# Side chain replacements in a minibinder for Sulba_0188

The binding surface on Sulba_0188, a bacterial UPF0102 protein, consisted of one face of a helix, a neighbouring strand and several loops. It mixed hydrophobic and aromatic side chains with charged ones, and a 92-residue minibinder covered it mainly with its first two helices. All structures here were computed, and every verdict on binding came from scoring those modelled interfaces rather than from measurement.

Target sequence: MSVKIGKEAEERACAYLEDEGYAILERNFYSKFGEIDVIALKESTLHFCEVKYSKRYDPIVRITPAKMQKIIKTIHYYLLTHKTRYDYQMDAILITNEKIEIIKNISY

Starting binder: QEDRVLRIKYPIEDPEFDFVLIFRFYLDTGGDVDIDDYLEMLDLLPDTREFEITESELKERVEDVRRRIIEEGLTPNEASREVFRENFPDLQ

Predicted complex (target, then binder):
């Protein structure tokens, strides 16, 4: 059931990112460690994005320490296998029924 | 003092790339990570050499990176490159 909602949220996130000038490089990139919902590039910076859907706005991005480590490992797997020299950051894309917001630099 | 020695694989042609990513891995995780998982990922790299460093020294270099970001306004990758170039010139 939540797979359909997650897919729709990711499509909205990608459309929003493209409207904001990001180039979408990957969707649903996975490794044996975990997954990255969206990988985008803007102004020579890679953005590793987690898409969060909720019915009501909640500006606090909640990711458990264990999940955060899985995401970070998957980010580094991507960086090692693609050998890019771009700077990067991890972002959250908050999607509600009313709006979409990017929360930048959520890893550190 | 029981200081762990780490064996780091790095690409022969671009050691800086790998060390910058190692510094970033510690920065991204806040230092509360099992570095062994990252070291295992280095097996994905072809044509590598090995470098030994104590975990204490690696963490000191990461703290230096963190200080440069805060005090000099450098990006994380800029700070990491400076620390690498200053402390590991023989690897280049």
């Amino acid at each position: 059931m939540s797979v359909k909602i997650g897919k729709e949220a990711e499509e909205r996130a990608c459309a929003y990112l493209e409207d904001e000038g990001y180039a979408i490089l990957e969707r649903n990139f996975y490794s044996k460690f975990g997954e990255i919902d969206v990988i985008a590039l803007k102004e020579s910076t890679l953005h590793f994005c987690e898409v969060k859907y909720s019915k009501r706005y909640d500006p606090i991005v909640r990711i458990t320490p264990a999940k955060m480590q899985k995401i970070i490992k998957t980010i580094h797997y991507y960086l090692l296998t693609h050998k890019t020299r771009y700077d990067y950051q991890m972002d959250a894309i908050l999607i509600t029924n009313e709006k979409i917001e990017i929360i930048k630099n959520i890893s550190y | 003092q029981e200081d762990r020695v780490l064996r780091i694989k790095y690409p022969i042609e671009d050691p800086e790339f790998d060390f910058v990513l190692i510094f970033r891995f510690y920065l991204d995780t806040g230092g509360d990570v099992d570095i062994d998982d990252y070291l295992e990922m280095l097996d994905l790299l072809p044509d590598t050499r090995e470098f030994e460093i104590t975990e204490s020294e690696l963490k000191e270099r990461v703290e230096d990176v963190r200080r440069r970001i805060i005090e000099e306004g450098l990006t994380p990758n800029e700070a990491s490159r400076e620390v690498f170039r200053e402390n590991f010139p023989d690897l280049q």

Binder helix 1 lay across the target's I72, K73, H76, L79, L80 and Y88. Helix 2 covered target K32, F33, Y77 and more of the same helix face, while helix 4 reached target D87 and Y108. Each variant was compared with the parent sequence, meaning the best design up to that point.

## F25L/L27F/D32S

F25L/L27F/D32S was expected to reduce affinity. In binder helix 1, F25 had spanned target I72, K73 and H76, whereas leucine reached only H76. F27 gained packing against target Y108, but the binder loop lost its backbone hydrogen bond to target Q69. The smaller side chain at 25 was a plausible cause, though it was not tested alone.

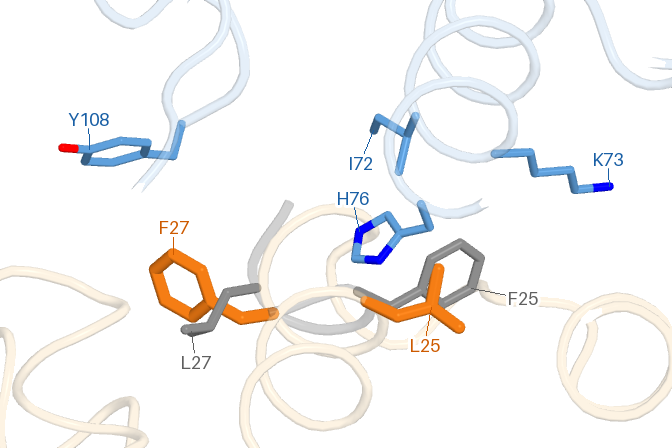
F25L and L27F near target I72, K73, H76 and Y108, with old side chains gray, new ones orange and target residues blue. Only one of the repeated predictions is pictured each time, with dashes for its possible hydrogen bonds; only those that persist from model to model count as bonds in the text.

## P11S/D28E/Y38F

The predicted effect of P11S/D28E/Y38F was positive, and this variant became the parent sequence. In helix 1, E28 kept aspartate's hydrogen bonds to target H76 and Y88 and its contact with I72, while the longer side chain added packing on Y88. S11, in the binder's first strand, gained a hydrogen bond to target K83. F38 in helix 2 still touched target H76 but no longer L80. The gain could not be assigned to any one replacement.

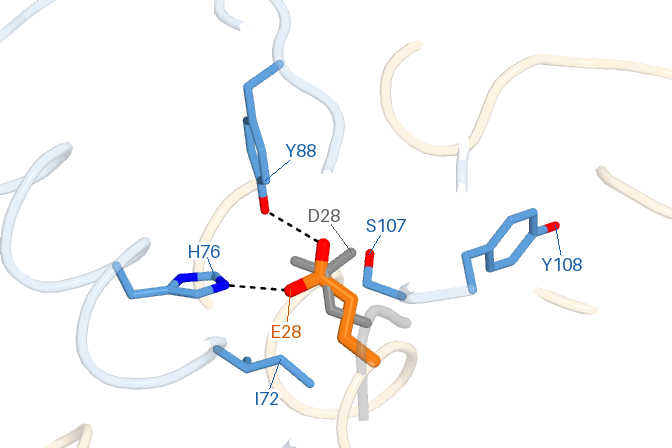
D28E beside target I72, H76, Y88, S107 and Y108.

## F17R

F17R scored above the parent sequence and was carried forward. This helix 1 phenylalanine had rested against target T84 and R85. Arginine instead hydrogen-bonded to the backbone of target L79 and T84 and packed against K83. Its guanidinium group can donate to several carbonyls at once, which probably outweighed the nearby positive charge of K83.

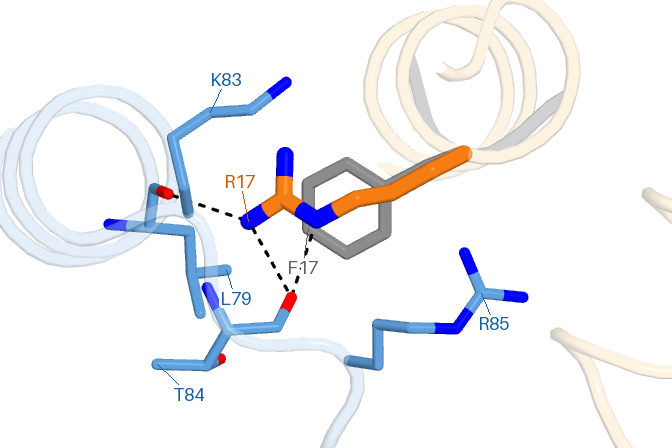
F17R among target L79, K83, T84 and R85.

## R17K/D18E/E28K

R17K/D18E/E28K was a far poorer predicted binder. K17 still bonded to the target backbone, now at L79 and H82, and position 18 barely reached the target with either acid. K28, however, lost both hydrogen bonds to target H76 and Y88 and only grazed its neighbours. Lysine cannot accept hydrogen bonds as a carboxylate does, making this the likeliest cause.

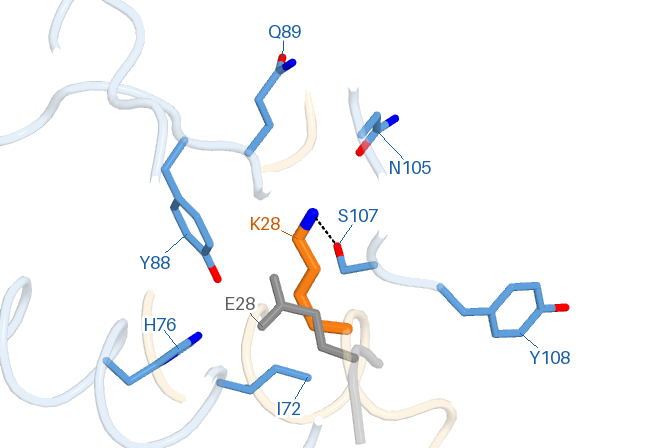
E28K with target I72, H76, Y88 and nearby residues.

## L21H/E28Y

L21H/E28Y scored far below the parent sequence. In helix 1, H21 kept leucine's contact with target L79 but lost L80. Y28 packed on target I72 and S107 without reproducing glutamate's hydrogen bonds. Binder R17 and R24 also lost their bonds to the target backbone, suggesting a disturbance along the helix.

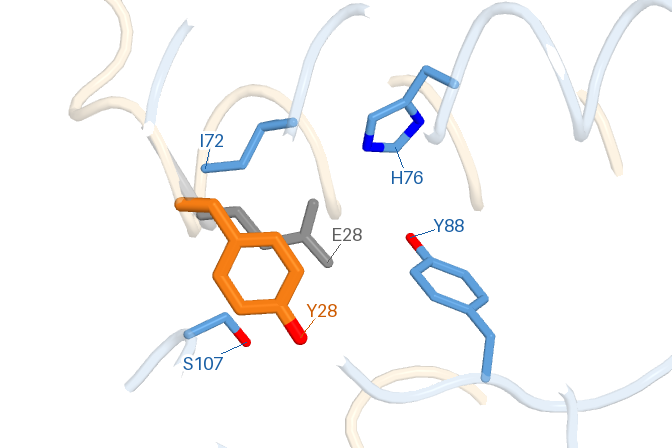
E28Y beside target I72, H76, Y88 and S107.

## V33I

V33I left predicted affinity about the same and was not kept. The binder's loop valine had made no steady target contact, and the longer isoleucine reached target Q69. Meanwhile, binder M41 lost contact with target L80, possibly offsetting any benefit.

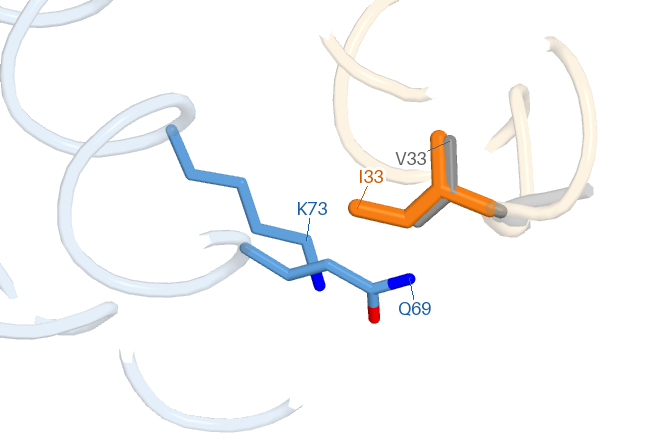
V33I near target Q69 and K73.

## E40Q/L42Y

For E40Q/L42Y, both in helix 2, the predicted effect was negative. Neutral glutamine gave up the salt bridge to target K32, while tyrosine packed on target L80 as leucine had. Binder D37 also lost its packing against target F33 and K73. This pair alone could not distinguish the cost of the missing charge from that of the bulkier ring.

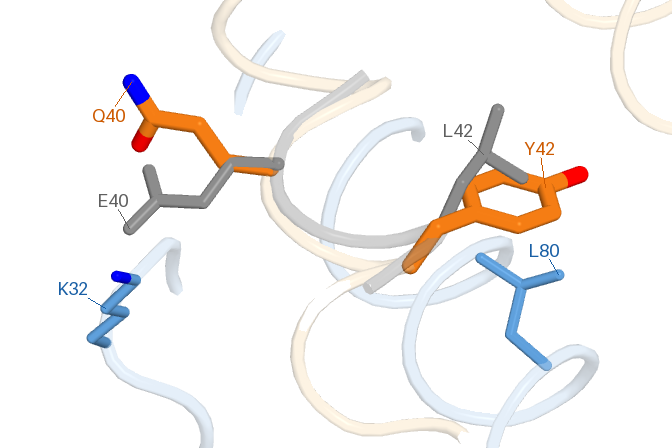
E40Q and L42Y with target K32 and L80.

## R17F/F25K/F38I

R17F/F25K/F38I was expected to reduce affinity sharply, and no reliable binding arrangement emerged. The replacements removed the arginine that bonded to the target backbone and both rings that packed on target H76. Earlier designs had formed an interface with F17, so the changes at 25 and 38 were the stronger suspects.

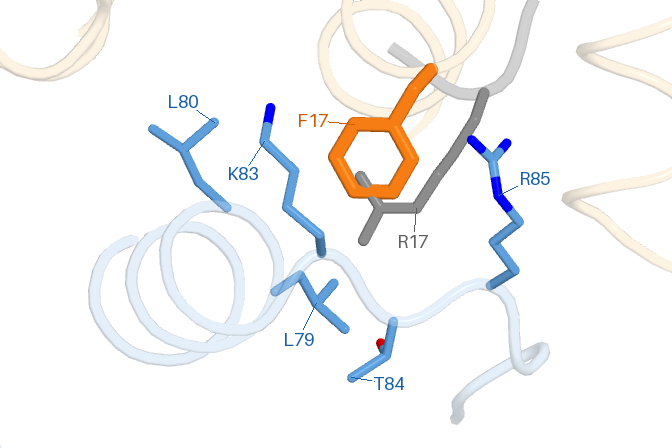
R17F with target L79, L80, K83, T84 and R85.

## D14Y

D14Y scored level with the parent sequence, which stayed in place. This binder loop position exchanged a salt bridge with target R85 for packing against the same residue. Aromatic rings can sit favorably against arginine, so one interaction may have compensated for the other.

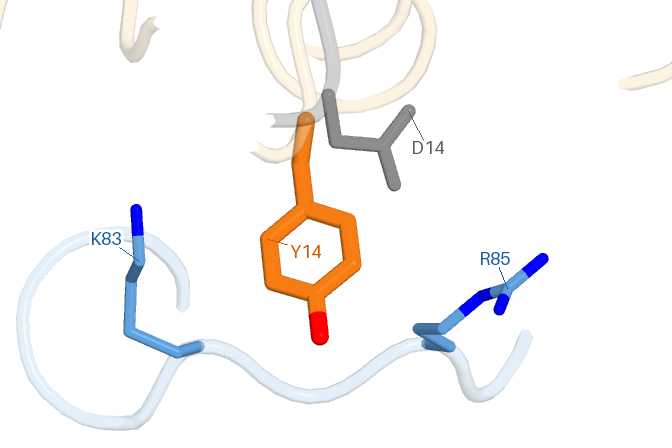
D14Y near target K83 and R85.

## L42I

L42I was a poorer predicted binder. Leucine in helix 2 had packed against target L80, but isoleucine scarcely reached it, and neighbouring binder M41 lost its L80 contact too. Because the two amino acids are isomers, shape was the likely issue: isoleucine branches closer to the backbone and is less favorable in helices.

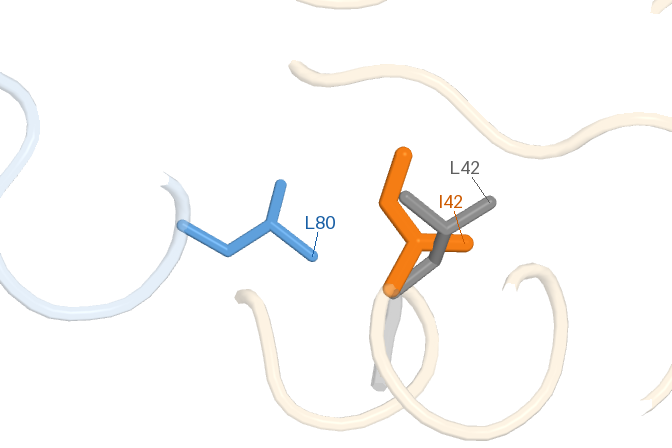
L42I beside target L80.

## I12V/E28Y/V33G

The predicted effect of I12V/E28Y/V33G was strongly negative. Binder loop positions 12 and 33 had no steady target contacts before or after. Y28 touched target I72 but again lacked the hydrogen bonds to H76 and Y88. Although binder L21 gained packing on those two residues, it apparently could not make up the loss.

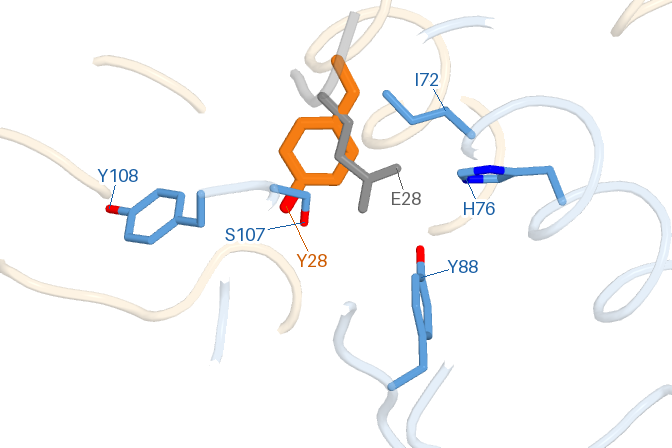
E28Y with target I72, H76, Y88, S107 and Y108.

## F25I/E28T

F25I/E28T fell well below the parent sequence in predicted affinity. Like leucine before it, I25 retained target H76 but lost I72 and K73. The short T28 only brushed target S107 and Y108 and no longer bonded to H76 or Y88. Both replacements thus gave up packing on I72, and binder R24 also lost a hydrogen bond to Y88.

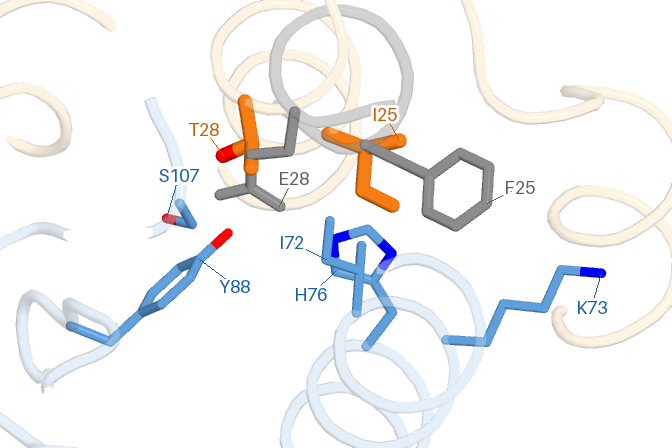
F25I and E28T among target I72, K73, H76, Y88 and S107.

## N77S/D90G

N77S/D90G was expected to enhance affinity and became the new parent sequence. In binder helix 4, serine preserved asparagine's hydrogen bond to target D87 with less packing. Loop position 90 had no steady target contact in either form. The contacts did not explain the improvement.

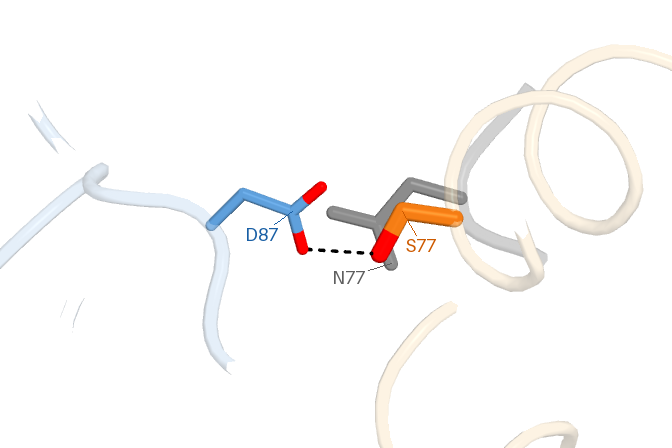
N77S beside target D87.

## R24Q/F25V/M41Y

R24Q/F25V/M41Y scored far lower, with no dependable model of the complex. Binder R24 had formed a salt bridge with target D87 and hydrogen bonds to both the backbone and side chain of Y88. Binder M41 had fitted among target F33, K73, H76, Y77 and L80. Losing the charge at 24, shrinking F25 and putting a rigid ring at 41 could each have contributed.

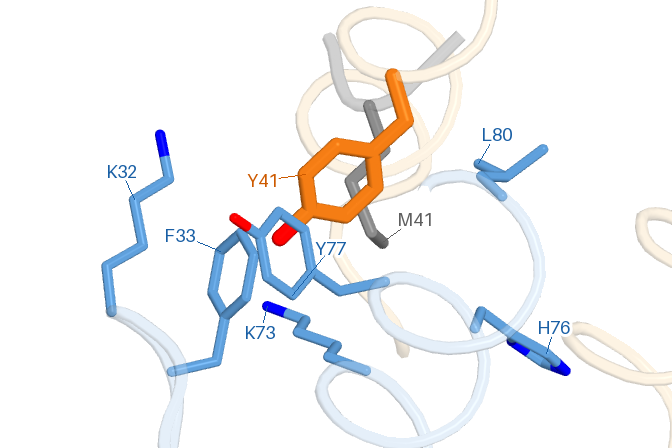
M41Y among target K32, F33, K73, H76, Y77 and L80.

## E28T

On its own, E28T had a large negative predicted effect. Threonine retained contact with target I72 but lost the hydrogen bonds to H76 and Y88, along with packing on Y88 and S107. This isolated a position that had changed in several much poorer variants. A carboxylate able to engage both target residues appeared to be what threonine, tyrosine and lysine all lacked.

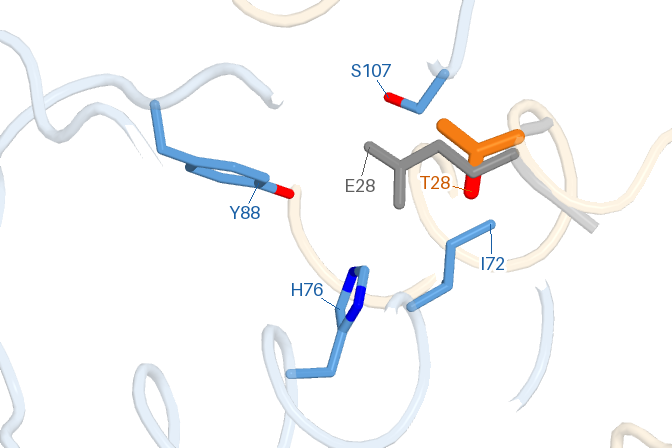
E28T beside target I72, H76, Y88 and S107.

## R24D/T29D/M41F

R24D/T29D/M41F was a much poorer predicted binder, and its position on the target could not be modelled with confidence. D24 put a negative charge where arginine had paired with target D87, and D29 put another where threonine had packed on hydrophobic target I72. F41 replaced the flexible methionine with a ring. Any of these could have disrupted the fit.

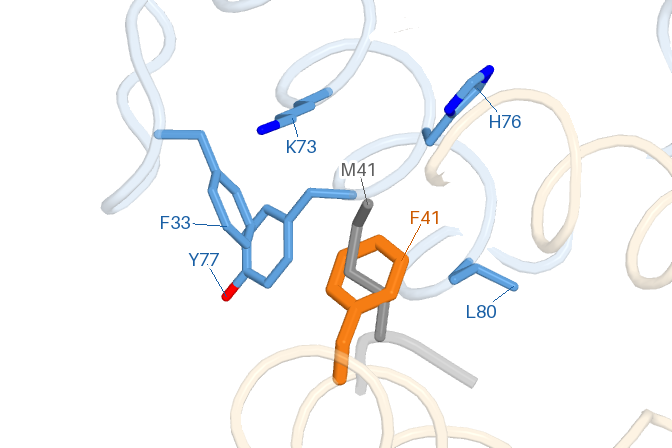
M41F with target F33, K73, H76, Y77 and L80.

## E40R

E40R made essentially no difference to predicted affinity and was not adopted. The salt bridge to target K32 disappeared, as did binder D37's packing on target F33 and K73. Those same losses had accompanied E40Q/L42Y, suggesting that the tyrosine was the more costly replacement in that pair.

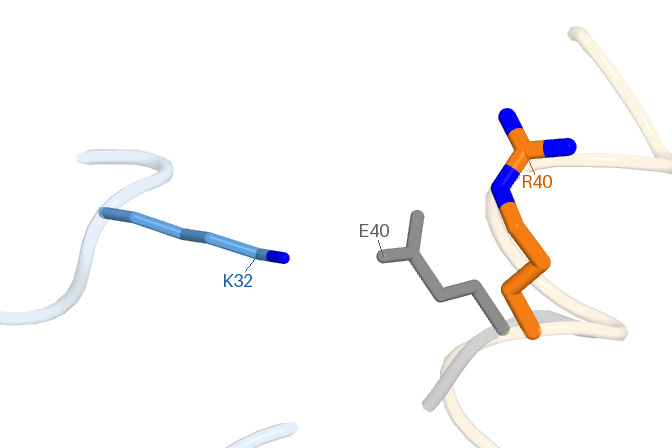
E40R near target K32.

## The final design and the target's preferences

The best design carried P11S/F17R/D28E/Y38F/N77S/D90G. It scored far above the starting binder and had a confidently predicted interface.

Final binder: QEDRVLRIKYSIEDPERDFVLIFRFYLETGGDVDIDDFLEMLDLLPDTREFEITESELKERVEDVRRRIIEEGLTPSEASREVFRENFPGLQ

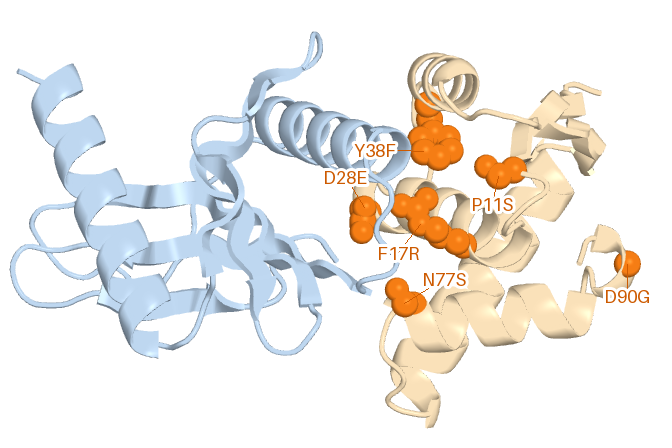
The final complex, with the target pale blue, the binder pale orange and side chains that differ from the start as orange spheres.

The predictions favored a carboxylate at binder position 28, hydrogen-bonded to target H76 and Y88. The best design used glutamate, and every variant with threonine, tyrosine or lysine there scored far lower. Single replacements also supported arginine over phenylalanine at 17, where it reached the target backbone, and leucine over isoleucine at 42, against target L80.

Evidence from combined replacements favored keeping binder F25 across target I72, K73 and H76, binder R24 against D87 and Y88, and the flexible binder M41 among F33, H76, Y77 and L80. Smaller side chains at 25, loss of the positive charge at 24 and rings at 41 appeared only in poorer variants, although none was tested alone.

The salt bridges from binder positions 14 and 40 could each be given up with little predicted change. Overall, the models favored close hydrophobic packing along the target helix, held in place by hydrogen bonds to H76, Y88 and the nearby backbone.